A tyrosine on a loop, with a phenylalanine right beside it, is the landmark of this site on a Rap1a immunity protein domain-containing protein from Pseudomonas. The binder is a nanobody (VHH) of 113 residues. All structures and effects on binding described here are computed, and none is measured.

Target, possibly one domain of the full protein: MKTSNLAWIALSVIAGVLPMEHASADPDCSEPILKAEWGKEKVGTSYFTQGTYDSLQVYLDRAGCTYGPADTERILQEILARYESAPEWTSPKLNAQQMRDSVRFQLECQLSQSPIPDPITLEPRRQGVSLDAFKKMNCNTP

Starting nanobody: QVQLQESGGGLVQPGGSLRLSCAASGTDLSENFLGWYRQAPGKERELVASISPYGITDYAESVEGRFTISRDNVKNTLYLQMNSLKPEDTAMYYCRDFTEDSWGQGTQVTVSS

This is the structural model for those sequences.
């Protein structure tokens, strides 16, 4: 019956992500971010840091595309344009430039991993003054 | 390669002060996450104080206001200034470099009348 097919289709759409959008090709990889969404990370007793902090989950479009550290700047510019003014883009201690630098190091660090994490996780609160410092801590400075 | 050497421990009366030092070689502490841990007899090792590359510090509730962590980038040395010492501060104190995943050998602090 036609009504059972419509209910089936409606359940698929309720998942919030349309498979057809996911399947669209971008042969030049000019739109690297498929979606990004804020989540919460509860940090317990490690390094005397306690609380719930925002984490940006970035899903790259990997259909026919590969990424590496050379893509850091172009992906970062899209992230900054979309999310730097969000209320979740905050730190108790870092100024705006320090947060941008931190997110740049996190992104480049994760793009250097094999395999690249899916999603890439970016947290403006994380501290670090160099890519090497982030790499030594598996891209997860406190 | 990375070596951390603590010093400055000892015996002190309640209310006294000590400064612990942690000299580093094989790494530049200026970019690293650093901390002091302690382990009292019969207890688990606990983080007492930490300092970030930006100089942002955190302290255990039991020592806040009494202990100060600091770093001298010229001497490549981490410090813990411990004031108003109490018997419950008696422990082996360890320097930790989180970035290098390295530990010192420890220095004993004993607070006793």
């Amino acid at each position: 019956m036609k009504t059972s097919n419509l209910a089936w289709i409606a359940l698929s759409v309720i998942a919030g992500v349309l498979p057809m959008e996911h399947a669209s090709a971008d042969p030049d990889c000019s739109e690297p971010i498929l979606k990004a969404e804020w989540g919460k990370e509860k940090v317990g007793t490690s390094y005397f840091t306690q609380g719930t902090y925002d984490s940006l989950q970035v899903y790259l479009d990997r259909a026919g595309c590969t990424y590496g550290p050379a893509d850091t700047e172009r992906i970062l510019q899209e992230i900054l344009a979309r999310y730097e003014s969000a209320p979740e883009w905050t730190s108790p201690k870092l100024n705006a430039q320090q947060m941008r630098d931190s997110v740049r190091f996190q992104l480049e660090c994760q793009l250097s991993q094999s395999p690249i994490p899916d999603p890439i996780t970016l947290e403006p609160r994380r501290q670090g003054v160099s890519l090497d410092a982030f790499k030594k801590m598996n891209c997860n400075t406190p | 390669q990375v070596q951390l050497q603590e010093s400055g421990g000892g015996l002190v009366q309640p209310g006294g002060s000590l400064r612990l030092s942690c000299a580093a070689s094989g790494t530049d502490l200026s970019e690293n996450f650093l901390g002091w841990y302690r382990q009292a007899p019969g207890k688990e090792r606990e983080l007492v104080a930490s300092i970030s590359p930006y100089g942002i510090t955190d302290y255990a509730e039991s020592v806040e206001g009494r202990f100060t962590i600091s770093r001298d980038n010229v001497k490549n040395t981490l410090y813990l200034q411990m004031n108003s010492l109490k018997p419950e501060d008696t422990a082996m104190y360890y320097c930790r470099d989180f970035t290098e995943d390295s530990w010192g050998q420890g220095t004993q602090v004993t607070v006793s009348s």

Numbering is sequential along each chain and follows no antibody scheme. The aromatic pair is the target's Y47 and F48. The site also includes the target's loop residues K93, L94, Q127 to S130, T141 and P142, and its helical residues Q98, K136 and M137. Every mutation is in the binder and is made on the template, meaning the best design so far.

## Trial 1: Y54D/I56T

Y54D/I56T alters CDR2. In the starting design, Y54 rests against the target's L94, Q98, Q127, G128 and V129 and hydrogen-bonds to the G128 backbone, while I56 lies against the target's K93. Put simply, Y54D/I56T is predicted to make this binder stick to the target far less tightly.

The variant has no reliable pose from which to read new contacts. A short, charged aspartate probably cannot cover the partly hydrophobic surface under the tyrosine ring, though I56T may share the blame. Neither mutation is kept.

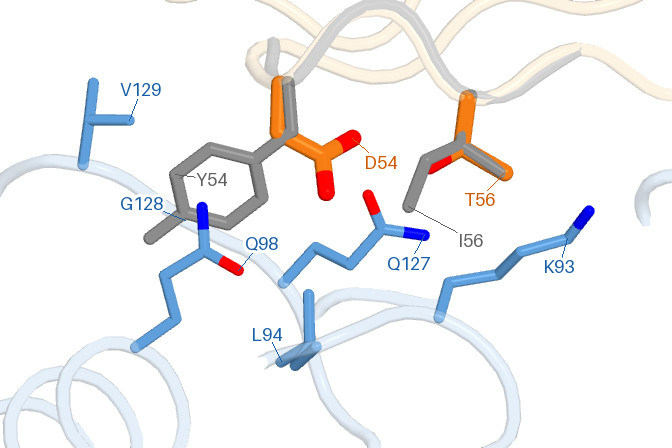
Y54D/I56T laid onto the earlier design's pose, with old side chains in gray, new ones in orange, and the target's K93, L94, Q98, Q127, G128 and V129 in blue. Each close-up shows one of several predicted models, with close polar atoms joined by dashes; the text follows the consensus of the predictions, so the two can differ.

## Trial 2: P53S/D58F

The binder is changed by P53S/D58F, both in CDR2, where P53 touches the target's V129 and D58 touches its F48. What follows for predicted binding is severe impairment.

The variant cannot be placed on the target with confidence. Losing proline may loosen the loop that presents the binder's Y54, or phenylalanine may be too bulky beside the target's F48, but the two effects cannot be separated. The template stays as it is.

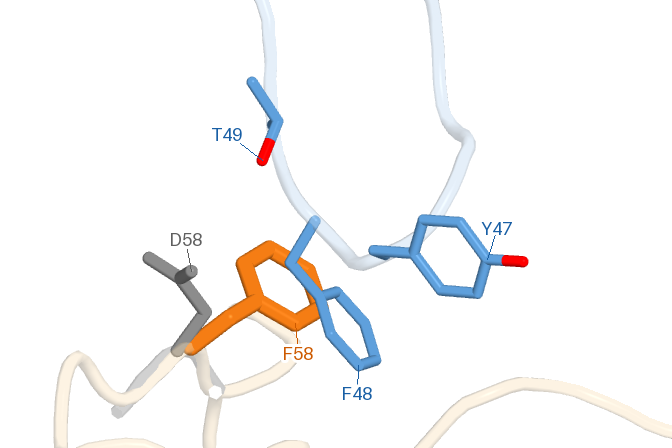
D58F laid onto the earlier design's pose, with the target's Y47, F48 and T49.

## Trial 3: S50Y

S50Y puts a large aromatic side chain in CDR2, in place of a serine that only grazes the target's Y47 and F48. The S50Y variant's predicted binding to the target underperforms the template.

Y50 presses against the target's F48 but makes no steady contact with Y47. The ring may be too large for the space beside the aromatic pair, so that the added contact comes at a cost to the overall fit. The mutation is dropped.

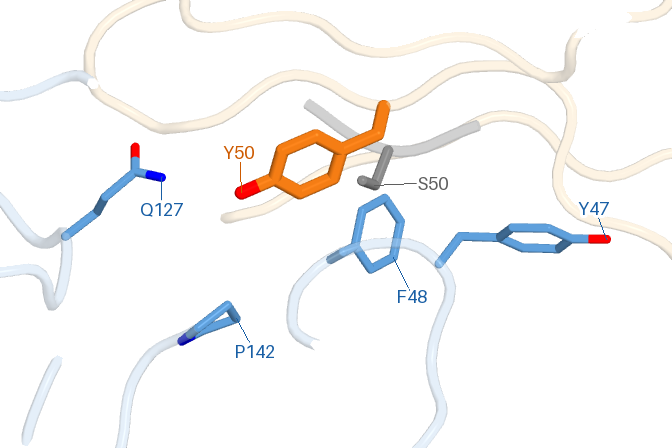
S50Y with the target's Y47, F48, Q127 and P142.

## Trial 4: S50N

S50N replaces the same serine, with its faint contact to the target's Y47 and F48, by asparagine. Put simply, S50N is expected to make this binder stick to the target more tightly.

N50 sits against both aromatic residues and hydrogen-bonds to the backbone of the target's Y47. Asparagine seems long enough to close the gap that serine leaves without crowding it, and its amide suits an exposed peptide group. S50N becomes part of the template.

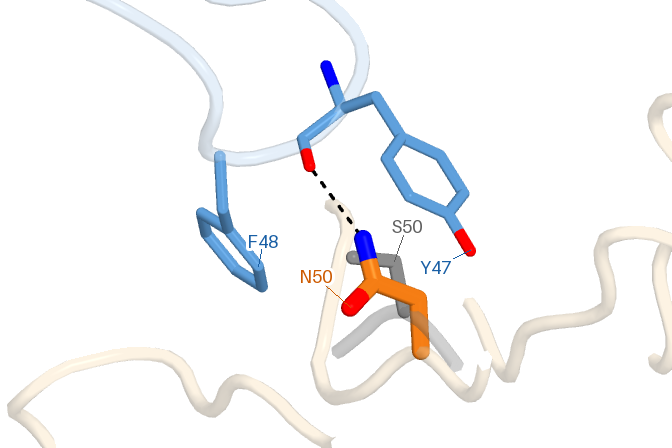
S50N with the target's Y47 and F48.

## Trial 5: Y54S/F98W

The binder is changed by Y54S/F98W. Y54 spans the target's L94, Q98 and Q127 to V129, and the binder's F98, in CDR3, leans on the target's Y47. What follows for modelled binding is a large impairment.

No dependable pose emerges. Serine retains a hydroxyl but has neither the reach nor the flat surface of tyrosine, which could explain the loss. A tryptophan crowding the target's Y47 could also contribute. Both mutations are discarded.

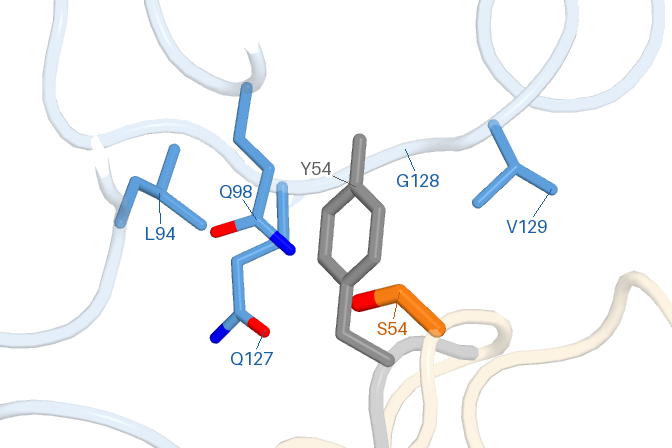
Y54S with the target's L94, Q98, Q127, G128 and V129.

## Trial 6: L34I

L34I exchanges a CDR1 leucine, which just brushes the target's Y47, for its isomer. The L34I variant's computed binding to the target parallels the template.

I34 has the same marginal contact. Keeping size and hydrophobicity at a position so little involved with the target probably leaves the interface undisturbed. The template retains L34.

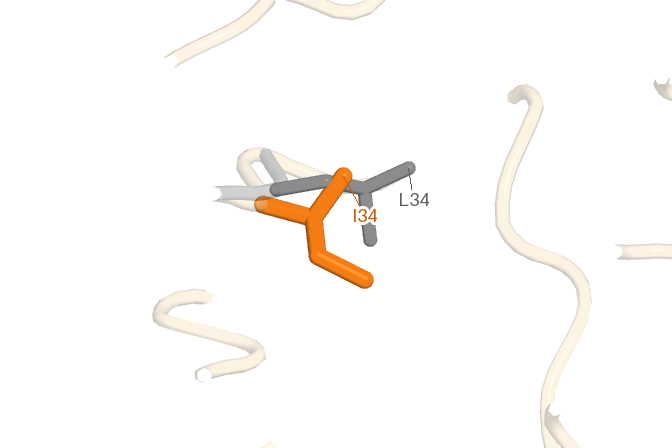
L34I, with no target residue near enough to be drawn.

## Trial 7: E31D

E31D shortens an acidic CDR1 side chain that lies against the target's V129 and hydrogen-bonds to its S130. Put simply, E31D is predicted to leave this binder sticking to the target much as before.

D31 preserves both interactions, so this edge of the site appears to accept either length of acidic side chain. With nothing gained, E31 stays.

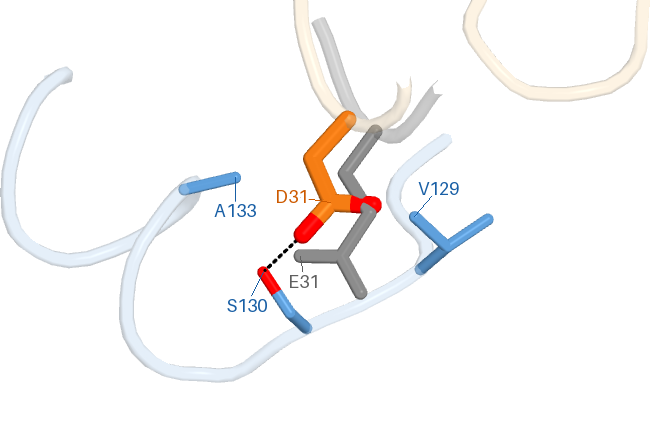
E31D with the target's V129, S130 and A133.

## Trial 8: L29F/G55D

The binder is changed by L29F/G55D, in CDR1 and CDR2 respectively. Neither L29 nor G55 is in steady contact with the target. What follows for predicted binding is enhancement.

F29 and D55 make no lasting contact either, so their contacts do not explain the gain. An indirect effect on loop shape is possible, especially as position 55 adjoins the binder's Y54, but neither mutation can be credited alone. Both join S50N in the template.

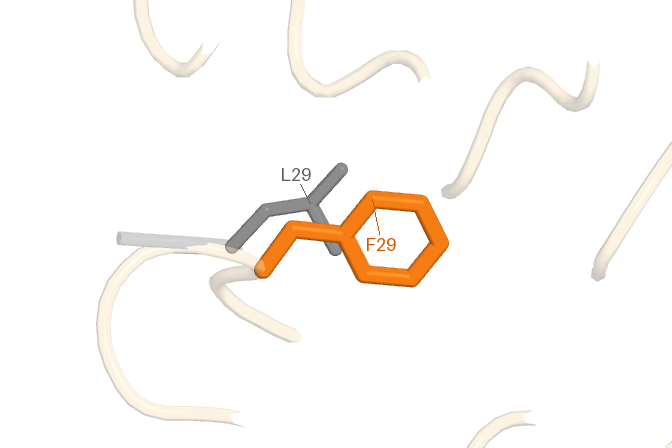
L29F, with no target residue within drawing range.

## Trial 9: I51V/Y54A

I51V/Y54A trims two CDR2 side chains. In the template, the backbone of I51 hydrogen-bonds to the target's Y47, and Y54 covers the target's L94, Q98, Q127 and V129 while bonding to the G128 backbone. The I51V/Y54A variant's modelled binding to the target underperforms the template by a wide margin.

A54 is left with a glancing touch on V129, and V51 has no stable contact. The binder also loses the backbone hydrogen bond from S52 to the target's Y47, and the packing of E100 against the target's K136. Losing the tyrosine ring plausibly unseats more than its own patch. Aspartate, serine and alanine at position 54 all fit that reading, although each comes with a second mutation. The template is unchanged.

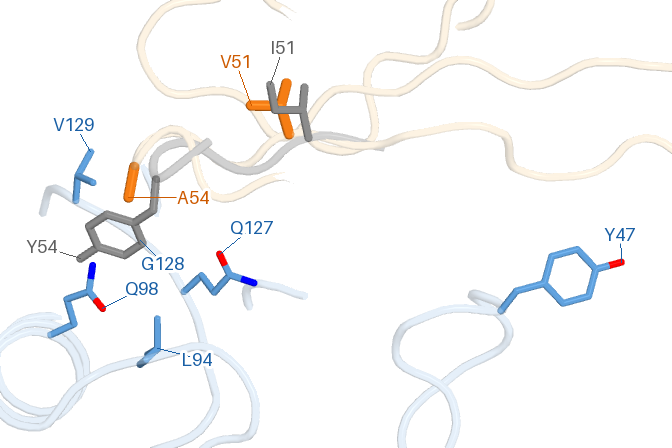
I51V/Y54A with the target's Y47, L94, Q98, Q127, G128 and V129.

## Trial 10: D58L/Y59F

D58L/Y59F makes the end of CDR2 more hydrophobic. In the template, D58 touches the target's F48 and forms a salt bridge with its K93, while Y59 skims F48. Put simply, D58L/Y59F is expected to make this binder stick to the target less tightly.

L58 still meets F48 but cannot pair with the lysine, and F59 has no steady contact. The surrounding packing shifts too: the binder's F33 and F98 pick up the target's F48, while F33 loses the target's Y47 and the binder's L47 loses both rings. The missing polar link and this rearrangement are likely contributors, with each mutation's share unknown. Neither is carried forward.

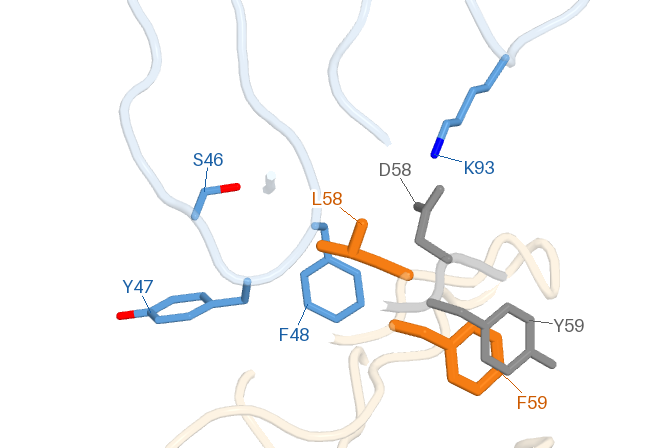
D58L/Y59F with the target's S46, Y47, F48 and K93.

## Trial 11: S30K

The binder is changed by S30K, at a CDR1 serine that has no regular contact with the target. What follows for computed binding is essentially no net effect.

K30 also stays clear of the target, which probably explains why its extra length and positive charge matter so little. The template keeps S30.

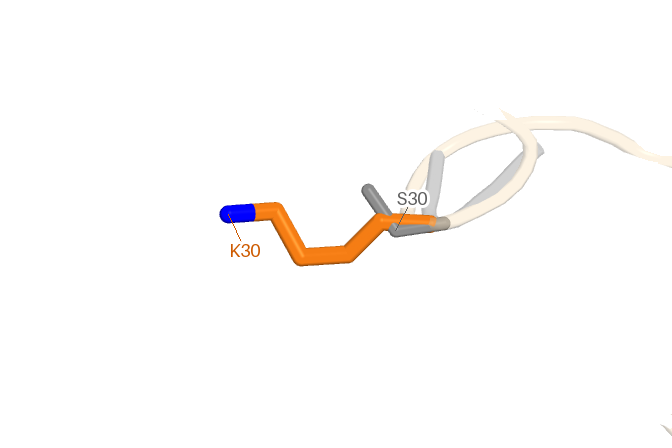
S30K, with no target residue close enough to show.

## Trial 12: N50T/D58N

N50T/D58N makes two polar substitutions in CDR2. N50 contacts the target's Y47 and F48 and bonds to the Y47 backbone, while D58 contacts F48 and pairs with the target's K93. The N50T/D58N variant's predicted binding to the target parallels the template.

T50 still nestles against both rings, though without the hydrogen bond. N58 stays on F48 and replaces the salt bridge with a hydrogen bond to K93. Unless the two mutations offset each other, this suggests that a compact fit at position 50 matters more than that particular bond, and that a neutral polar partner can satisfy K93. The template retains N50 and D58.

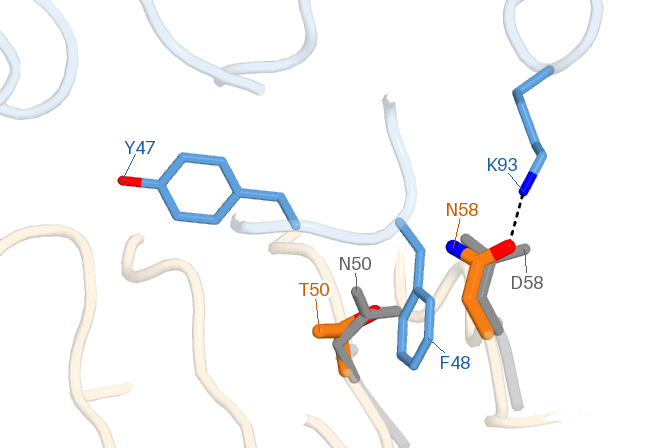
N50T/D58N with the target's Y47, F48 and K93.

## Trial 13: N50L

N50L substitutes a hydrophobic side chain of broadly similar size for the asparagine that touches the target's Y47 and F48 and bonds to the Y47 backbone. Put simply, N50L is predicted to make this binder stick to the target much less tightly.

L50 contacts only F48. The target's Y47 also loses its packing with the binder's F33 and its hydrogen bonds to the backbone of the binder's I51 and S52. Since threonine seems tolerated without the hydrogen bond at position 50, the likelier problem is that leucine's bulkier, nonpolar tip displaces Y47 from its neighbours. The mutation is not kept.

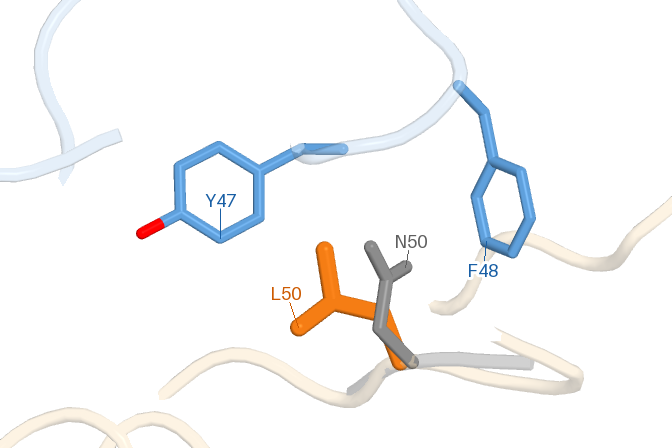
N50L with the target's Y47 and F48.

## Trial 14: F98N/T99W

The binder is changed by F98N/T99W in CDR3, where F98 rests on the target's Y47 and T99 on its helical K136 and M137. What follows for modelled binding is severe impairment.

The variant yields no trustworthy pose. Asparagine removes an aromatic partner from Y47, and tryptophan may not fit where threonine meets the helix, so either could be responsible. The template's CDR3 stays intact.

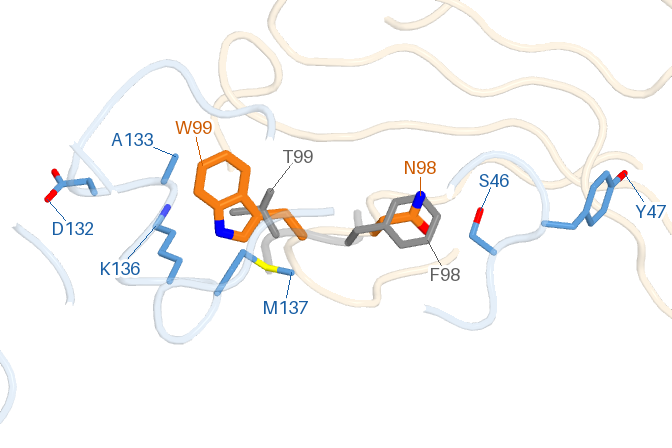
F98N/T99W with the target's S46, Y47, D132, A133, K136 and M137.

## Trial 15: N50Y

N50Y puts tyrosine at position 50 again, this time replacing the asparagine that lies against the target's Y47 and F48 and bonds to the Y47 backbone. The N50Y variant's computed binding to the target greatly underperforms the template.

Y50 touches both rings but lacks the hydrogen bond. As with leucine, the binder's F33 loses the target's Y47, and the backbone bonds from the binder's I51 and S52 disappear. Bulk here seems to disrupt the surrounding network, even when the side chain is aromatic and carries a hydroxyl. N50 stays.

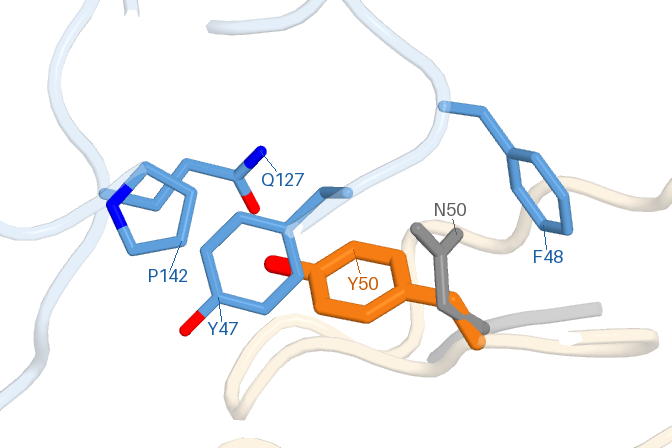
N50Y with the target's Y47, F48, Q127 and P142.

## The final design

The best design overall carries L29F/S50N/G55D. Its predicted binding is far better than that of the starting nanobody, and its modelled interface is moderately confident.

Final nanobody: QVQLQESGGGLVQPGGSLRLSCAASGTDFSENFLGWYRQAPGKERELVANISPYDITDYAESVEGRFTISRDNVKNTLYLQMNSLKPEDTAMYYCRDFTEDSWGQGTQVTVSS

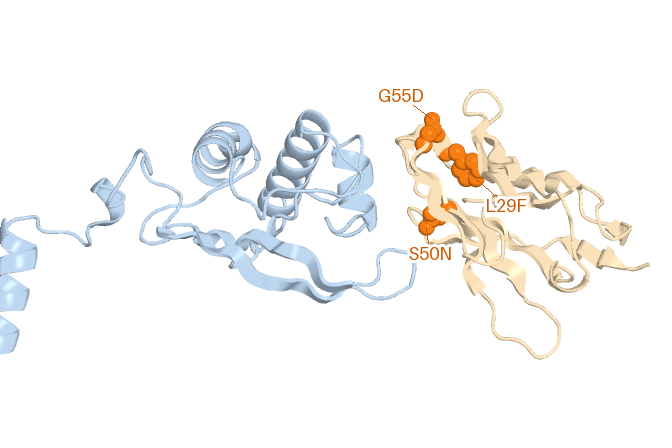
The whole final complex, with the target in pale blue, the binder in pale orange, and side chains that differ from the start as orange spheres.

## What this target wants

The predictions favor a binder that closely surrounds the target's Y47 and F48. The binder's F33, L47, N50, D58, A60 and F98 supply the packing, the backbone of I51 and S52 hydrogen-bonds to Y47, and the framework's Y37 bonds to the backbone of the target's S46. Position 50 does best with a compact polar side chain: asparagine improves on serine, and threonine appears acceptable alongside D58N. Leucine and tyrosine are to be avoided there.

On the target's L94, Q98 and Q127 to V129, the predictions favor keeping the binder's Y54, with P53 beside it. They also favor aspartate or asparagine at position 58, facing the target's K93, over a hydrophobic residue, and the original F98 and T99 in CDR3, next to the E100 salt bridge with the target's K136. These preferences come from paired mutations, so they are less certain than the case against leucine and tyrosine at position 50.

CDR1 looks more permissive, accepting either acid at position 31 beside the target's S130, lysine at 30 and isoleucine at 34. F29 and D55 are favored as a pair, although neither is in steady contact with the target.